# Side-chain choices in a minibinder against UPF0301 protein KPN78578_33170

An arginine on a loop of the bacterial UPF0301 protein KPN78578_33170 gives this binding site a distinctive feature: a positive charge among aromatic side chains. Elsewhere the site offers an acidic patch and a stretch rich in serines.

The target sequence is: MNLQHHFLIAMPALQDPIFRRSVVYICEYNDEGAMGIIINKPLENLQVEGILEKLKIVPEPRNPEIRLDKPVMLGGPLAEDRGFILHTPPSDFSSSIRISDNTVITTSRDVLETLGTDRQPGNVLVALGYSSWEKGQLEQEILDNAWLTAPADQNILFRTPIADRWREAAKLIGIDIVTMPGVAGHA

The starting design is a helical minibinder of 88 residues: DAISAWALILAKRAVRQAIGLVPEGEKPFLEEILRILQNKKLTAEEALKIAHDLLEPYRDNPGYRNAYKLVRYEYEYLRELREARERQ

Predicted starting complex, target first:
């Protein structure tokens, strides 16, 4: 089993305040553990433009067709003051790792300098912090029914409205997670 | 700490990718670098410095270049963070 480039989809019974109803994109999966980014938990009142302003990055030349008012995600509880940028190619930034043919994670400032310009990767998700599992921990959580797993989907990762991502990720594997037993407040 | 843990995760990933890109005869060198990055007796900054210094002669080699760039960036990031904390 290799969960790199997969979603973890929180089962309704998962009550952890950070991971409840979350979708996690797994960036790293190996014999030492796993690392991922929550893709559906926006930080309140923080947008990409705000990150650029805080870092004193001015997009030049600005492409006005590119919006910078997209929310920043809480990627997880670890290193919450560090940015983790998921994006489509190119993958030649200073601290970049290609996760799949069409997905890269970058933590270096140089990717942020492209945002709002014609050099920006075609799709971008900015997160603060990350999520991690020790050796054997994620596998045990899956056995304990904390997570469903699905191959990642580019639309859900980058384009699907944030509020729909949990439901839409479960649909990838044929599950209507909103109507499962134990989901409070289903419509 | 979580910043140091992430730096090592990235560095190990980049070195593993380089192992897949280089000829068989060069893999043992990169595998030794991977072992250094996995050595729990070293701080992340110490491990990254050693990895950086070992990779530096290959900085322009396509098979090593991404691993070098990433290891250098993460080493410098942790060093600068430590130095900033020590000044305050």
């Amino acid at each position: 089993m290799n969960l790199q480039h997969h979603f973890l989809i929180a089962m309704p019974a998962l009550q952890d305040p950070i991971f409840r109803r979350s979708v996690v994109y797994i960036c790293e999966y190996n014999d030492e553990g796993a690392m991922g980014i929550i893709i559906n938990k926006p930080l309140e009142n923080l947008q990409v433009e705000g990150i650029l302003e805080k870092l004193k990055i001015v997009p030049e030349p600005r492409n006005p067709e590119i919006r910078l008012d997209k929310p920043v995600m809480l990627g997880g509880p670890l290193a919450e003051d560090r940015g983790f940028i998921l994006h489509t190619p190119p993958s030649d930034f200073s601290s970049s790792i290609r996760i799949s043919d069409n997905t890269v994670i970058t933590t270096s400032r140089d990717v942020l300098e492209t945002l709002g310009t014609d050099r920006q990767p075609g799709n971008v998700l900015v997160a603060l912090g990350y999520s991690s599992w020790e050796k054997g921990q994620l596998e045990q959580e899956i056995l304990d029914n904390a997570w469903l797993t699905a191959p990642a989907d580019q639309n859900i990762l980058f384009r699907t409205p944030i509020a729909d991502r949990w439901r839409e990720a479960a649909k990838l594997i044929g599950i209507d997670i909103v109507t499962m037993p134990g989901v409070a407040g289903h419509a | 700490d979580a910043i140091s843990a992430w730096a090592l995760i990235l560095a190990k990933r980049a070195v593993r990718q380089a192992i897949g890109l280089v000829p068989e005869g060069e893999k043992p060198f990169l595998e030794e670098i991977l072992r250094i990055l996995q050595n729990k007796k070293l701080t992340a900054e110490e491990a990254l410095k050693i990895a950086h210094d070992l990779l530096e002669p290959y900085r322009d080699n396509p098979g090593y270049r991404n691993a070098y760039k990433l290891v250098r960036y993460e080493y410098e990031y942790l060093r600068e963070l430590r130095e900033a904390r020590e000044r305050q």

The binder meets the target mainly through its helices 1 and 4. Each trial makes one substitution in the current lead, the best design so far, and is judged against it. All structures and binding outcomes here come from computational prediction, not from measurement.

## Trial 1: L70Y

Binder L70, in helix 4, rests against target S95 and I97. Tyrosine here is predicted to be highly damaging. The variant cannot be placed reliably on the target, so its contacts are unknown. The ring may be too bulky for this space, and the starting design remains the current lead.

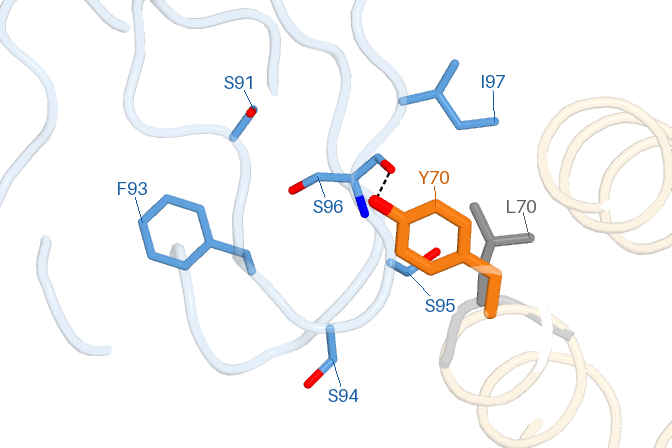
L70Y near target S95, S96 and I97, with the old side chain in gray, the new one in orange and target residues in blue. The close-ups each come from a single predicted structure, whose polar contacts are dashed; only those that persist from model to model count as bonds in the text.

## Trial 2: W6H

In helix 1, binder W6 lies against target M35, R82, F84, I105, T107 and Y130. With histidine, predicted binding is much weaker, and the substitution is dropped. No dependable model of the complex emerges, so contacts cannot explain the loss.

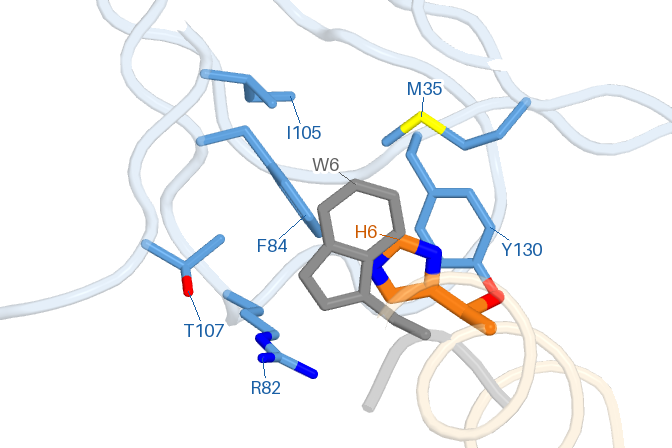
W6H among target M35, R82, F84, I105, T107 and Y130.

## Trial 3: K69V

Binder K69 reaches from helix 4 to form a hydrogen bond with the backbone of target D92. Valine is predicted to weaken binding greatly, so lysine stays. The new binding geometry is uncertain, but valine's side chain cannot donate a hydrogen bond and suits a helix less well, and either could contribute.

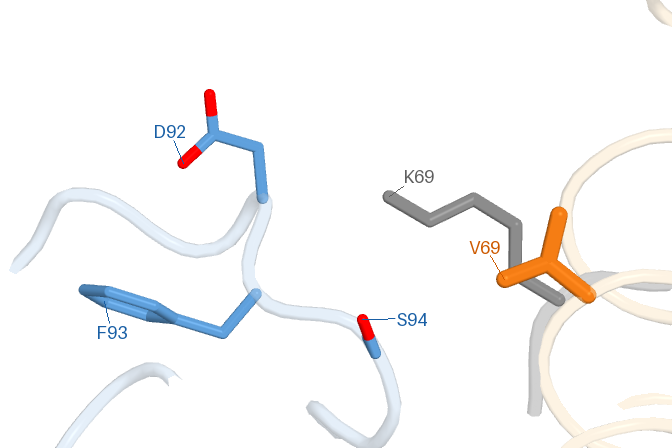
K69V beside target D92, F93 and S94.

## Trial 4: R13A

Binder R13, in helix 1, forms a salt bridge with target E28, hydrogen-bonds to Q4 and touches I97. Trimming it to alanine is predicted to be highly advantageous, and this variant becomes the current lead.

A13 keeps only the I97 contact, but other binder residues gain: K12 settles against target E32, R16 meets target N30, and Q38 hydrogen-bonds to target E32. The long arginine plausibly prevents a closer fit along the acidic patch, at a cost greater than its salt bridge repays.

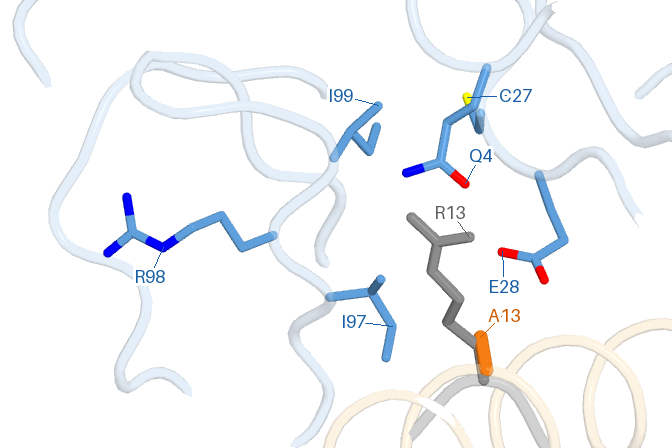
R13A with target Q4, E28 and I97.

## Trial 5: L10K

Binder L10, in helix 1, sits against target T107. Lysine makes predicted binding much weaker and is not kept.

K10 hydrogen-bonds to target T107 and the S95 backbone, and touches S95 and I97. However, binder E74 loses its links to target R82 and S95, and binder N66 loses its hydrogen bond to the target S96 backbone. Inserting a charge here appears to disrupt a more valuable polar network.

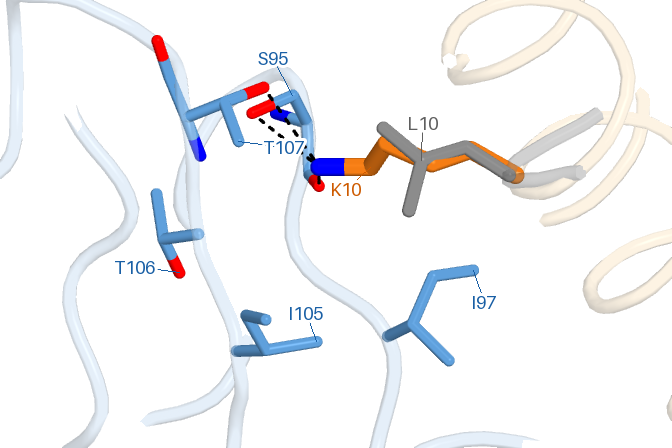
L10K near target S95, I97 and T107.

## Trial 6: Y73Q

The ring of binder Y73, in helix 4, covers target S94, S95 and S108. Glutamine is predicted to be severely damaging, so tyrosine remains. Q73 only grazes these serines, and binder K69 loses its hydrogen bond to the target D92 backbone. A broad, rigid ring probably covers this surface better than a flexible amide can.

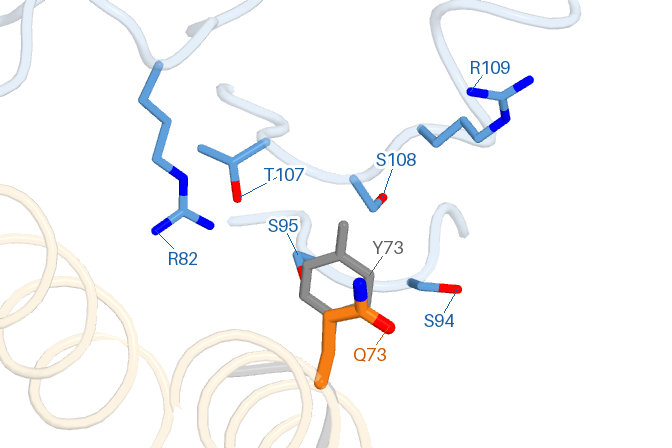
Y73Q facing target S94, S95 and S108.

## Trial 7: Q17D

Binder Q17, in helix 1, hydrogen-bonds to the backbone of target R98. Aspartate is predicted to weaken binding sharply and is set aside.

D17 loses that bond and just brushes target I97. Packing also lapses between binder K12, R16 and Y73 and target E32, N30 and S94, respectively. Aspartate likely lacks the necessary reach and hydrogen-bond donor, and its charge may be unwelcome near the acidic patch.

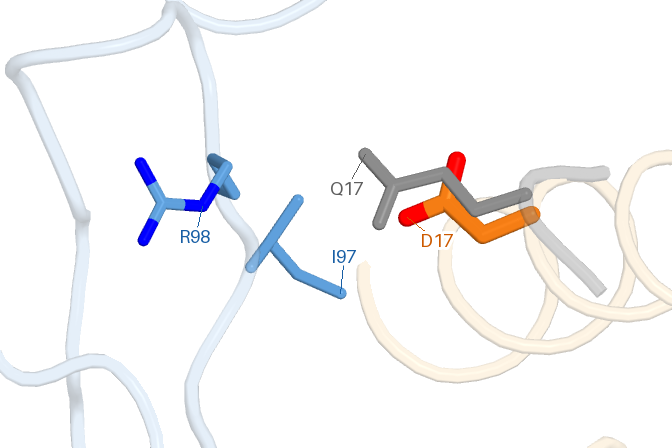
Q17D beside target I97 and R98.

## Trial 8: Q17I

This trial replaces the same glutamine, bonded to the target R98 backbone, with isoleucine. Predicted binding is weaker, though the drop is smaller than with aspartate. I17 makes hydrophobic contact with target I97, which seems only partly to compensate for the missing hydrogen bond. The current lead keeps Q17.

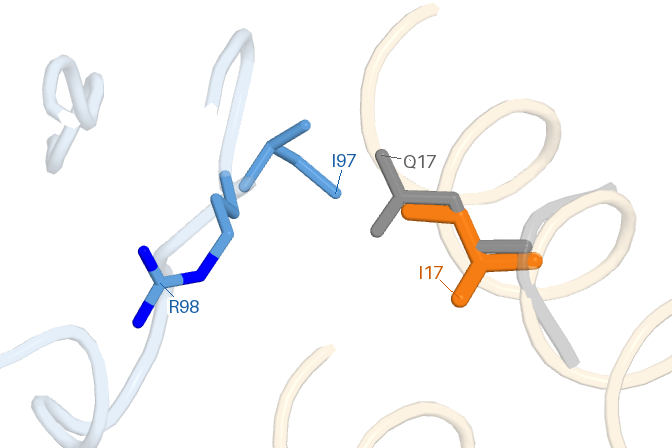
Q17I with target I97 and R98.

## Trial 9: A13N

Binder A13, in helix 1, touches target I97. Enlarging it to asparagine is predicted to be very damaging, and alanine is retained.

N13 contacts target E28 as well as I97, but binder R16 no longer rests on target N30, and binder Q38 loses its hydrogen bond to target E32. Both interactions arrived with R13A, which supports the inference that position 13 must be small for its neighbors to engage.

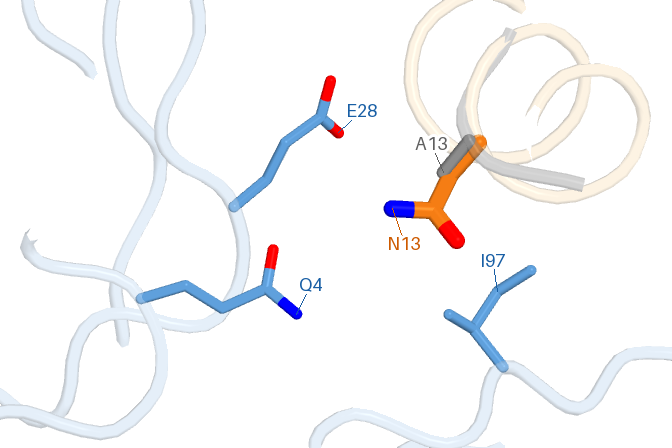
A13N near target Q4, E28 and I97.

## Trial 10: I9W

In the current lead, I9 of helix 1 leans on target E28 and M35. Tryptophan is predicted to be tolerated, with binding essentially unchanged. Its ring keeps those contacts and extends to target N30, E32 and G33, while binder W6 loses contact with target R82. The gains and the loss may cancel, and I9 stays.

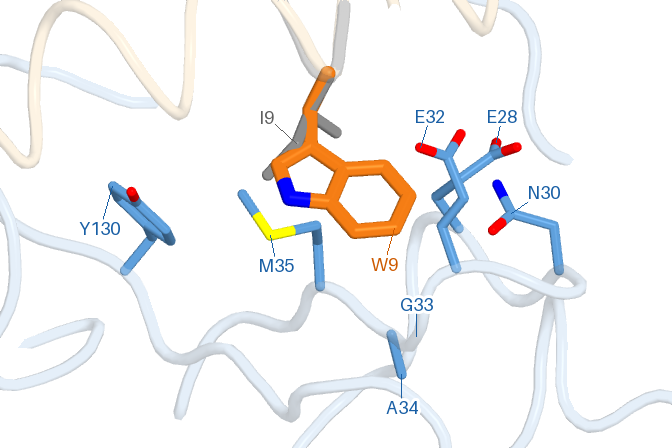
I9W alongside target E28, N30, E32, G33 and M35.

## Trial 11: L70V

Binder L70, against target S95 and I97, is now shortened to valine. Predicted binding is much stronger, and the substitution joins R13A in the current lead.

V70 touches target S95, and neighboring binder K69 gains contact with target S94. A smaller side chain may let helix 4 sit more snugly on the serine-rich stretch, an idea that also fits the poor result with tyrosine.

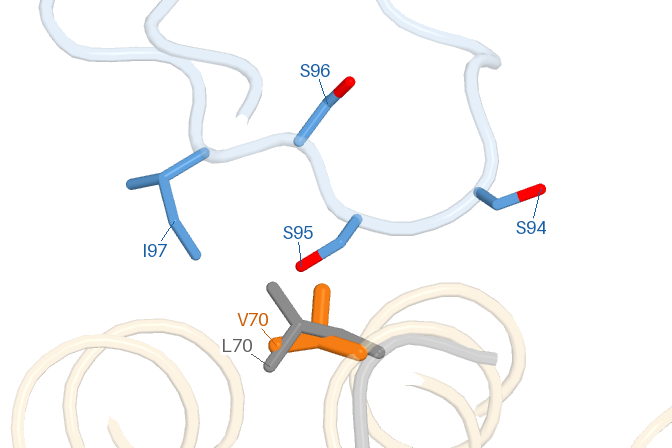
L70V next to target S94, S95, S96 and I97.

## Trial 12: Q38K

From helix 2, binder Q38 touches and hydrogen-bonds to target E32. Lysine leaves predicted binding about the same and is not carried forward. K38 still touches E32 but trades the hydrogen bond for a salt bridge to target D31, while binder L10 gains contact with target I97. The two ways of engaging this acidic loop appear roughly equivalent.

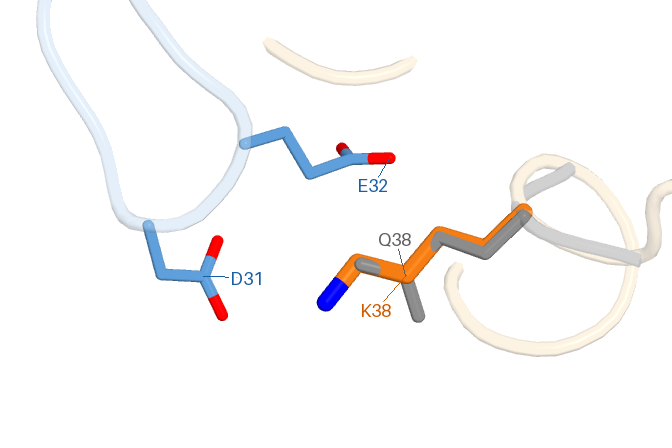
Q38K beside target D31 and E32.

## Trial 13: R16E

Binder R16, in helix 1, lies along target N30 and forms salt bridges with D31 and E32. Reversing its charge with glutamate is predicted to weaken binding greatly, so the current lead stands.

E16 sits close to target E28, where repulsion is a likely penalty. Binder K12 loses its packing against target E32, and binder Q38 its hydrogen bond there. A new contact between binder L10 and target I97 does not make up the difference.

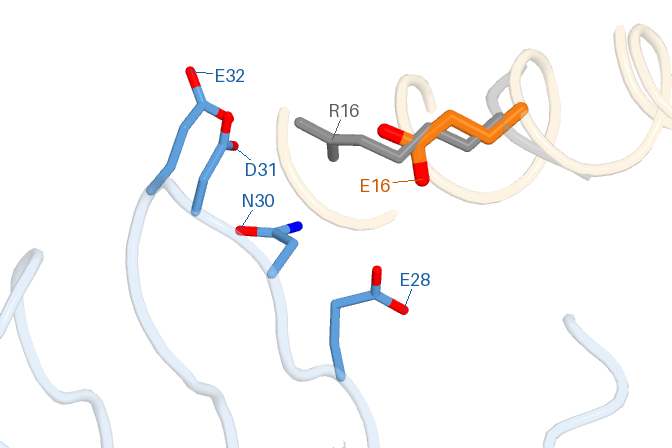
R16E among target E28, N30, D31 and E32.

## Trial 14: R16K

Lysine preserves the positive charge with which binder R16 pairs with target D31 and E32. The substitution is predicted to be damaging, although less so than glutamate, and arginine stays.

K16 makes only glancing contact with target E28, N30 and E32. Binder K12 and Q38 also lose packing against E32, and Q38 loses its hydrogen bond. Charge alone seems insufficient, and arginine's longer reach and broad guanidinium group probably matter too.

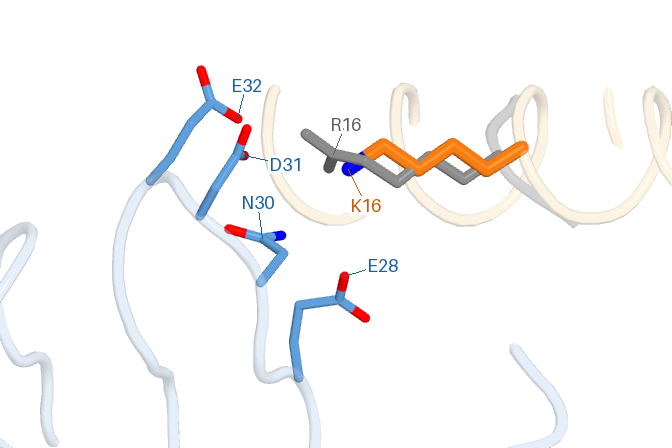
R16K near target E28, N30, D31 and E32.

## Trial 15: Y77I

Binder Y77, in helix 4, rests against target R82. With isoleucine, predicted binding is weaker, so tyrosine is kept. I77 scarcely reaches R82, and binder W6 loses its contact with that arginine too. The tyrosine ring may help hold R82 in place in a way that a short, branched side chain cannot.

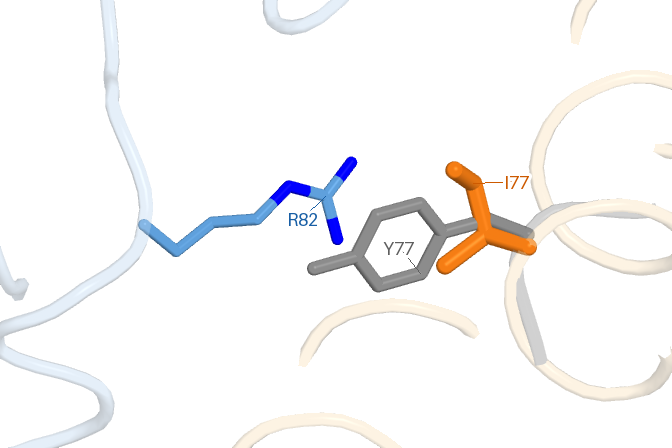
Y77I beside target R82.

## Trial 16: W6S

In the current lead, W6 of helix 1 contacts target R82, F84, T107 and Y130. Serine is predicted to strengthen binding greatly and is carried forward.

S6 hydrogen-bonds to target R82, still touches F84 and Y130, and makes a backbone hydrogen bond with Y130. Binder I3 gains contact with target A79, and binder Y73 with target T107. A small hydroxyl side chain may let both helices settle closer while giving R82 a polar partner. Histidine might offer neither that compactness nor tryptophan's broad packing, though it was tested in a different background, the starting design.

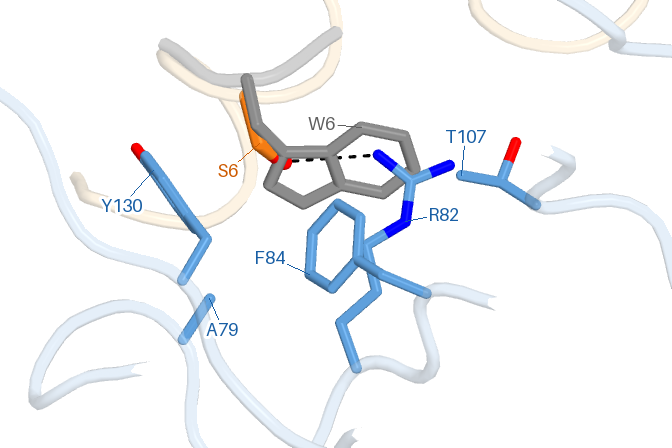
W6S among target A79, R82, F84, T107 and Y130.

## The design with W6S+R13A+L70V

The best design overall carries W6S+R13A+L70V. Its interface is modelled with confidence, and its predicted binding is much stronger than that of the starting design.

Its sequence is: DAISASALILAKAAVRQAIGLVPEGEKPFLEEILRILQNKKLTAEEALKIAHDLLEPYRDNPGYRNAYKVVRYEYEYLRELREARERQ

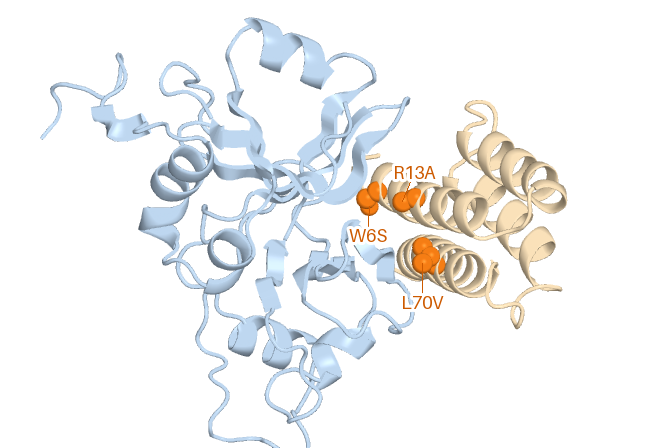
The whole final complex, with the target in pale blue, the binder in pale orange and the side chains of W6S+R13A+L70V as orange spheres.

## What this target wants from a binder

The predictions favor compact side chains at three binder positions: serine at 6, facing target R82 and Y130; alanine at 13, over target E28 and I97; and valine at 70, by target S95 and I97. Each arrives with new contacts at other positions, which suggests that overall fit matters more than any one residue's coverage.

Around these, the predictions favor reach and specific chemistry. Binder R16 pairs with target D31 and E32, while binder Q17 and K69 hydrogen-bond to the target backbone. Tyrosines at 73 and 77 cover the target's serines and R82, respectively. Leucine at 10 leaves intact the modelled polar links of binder N66 and E74, which are not themselves varied. Positions 9 and 38 look more permissive, accepting tryptophan and lysine, respectively.

The predictions disfavor bulk at 13 and 70, histidine at 6, lysine at 10, and acidic residues at 16 and 17. They also disfavor the shorter replacements tried at 16, 17, 69, 73 and 77, even when, as with lysine at 16, the charge is preserved.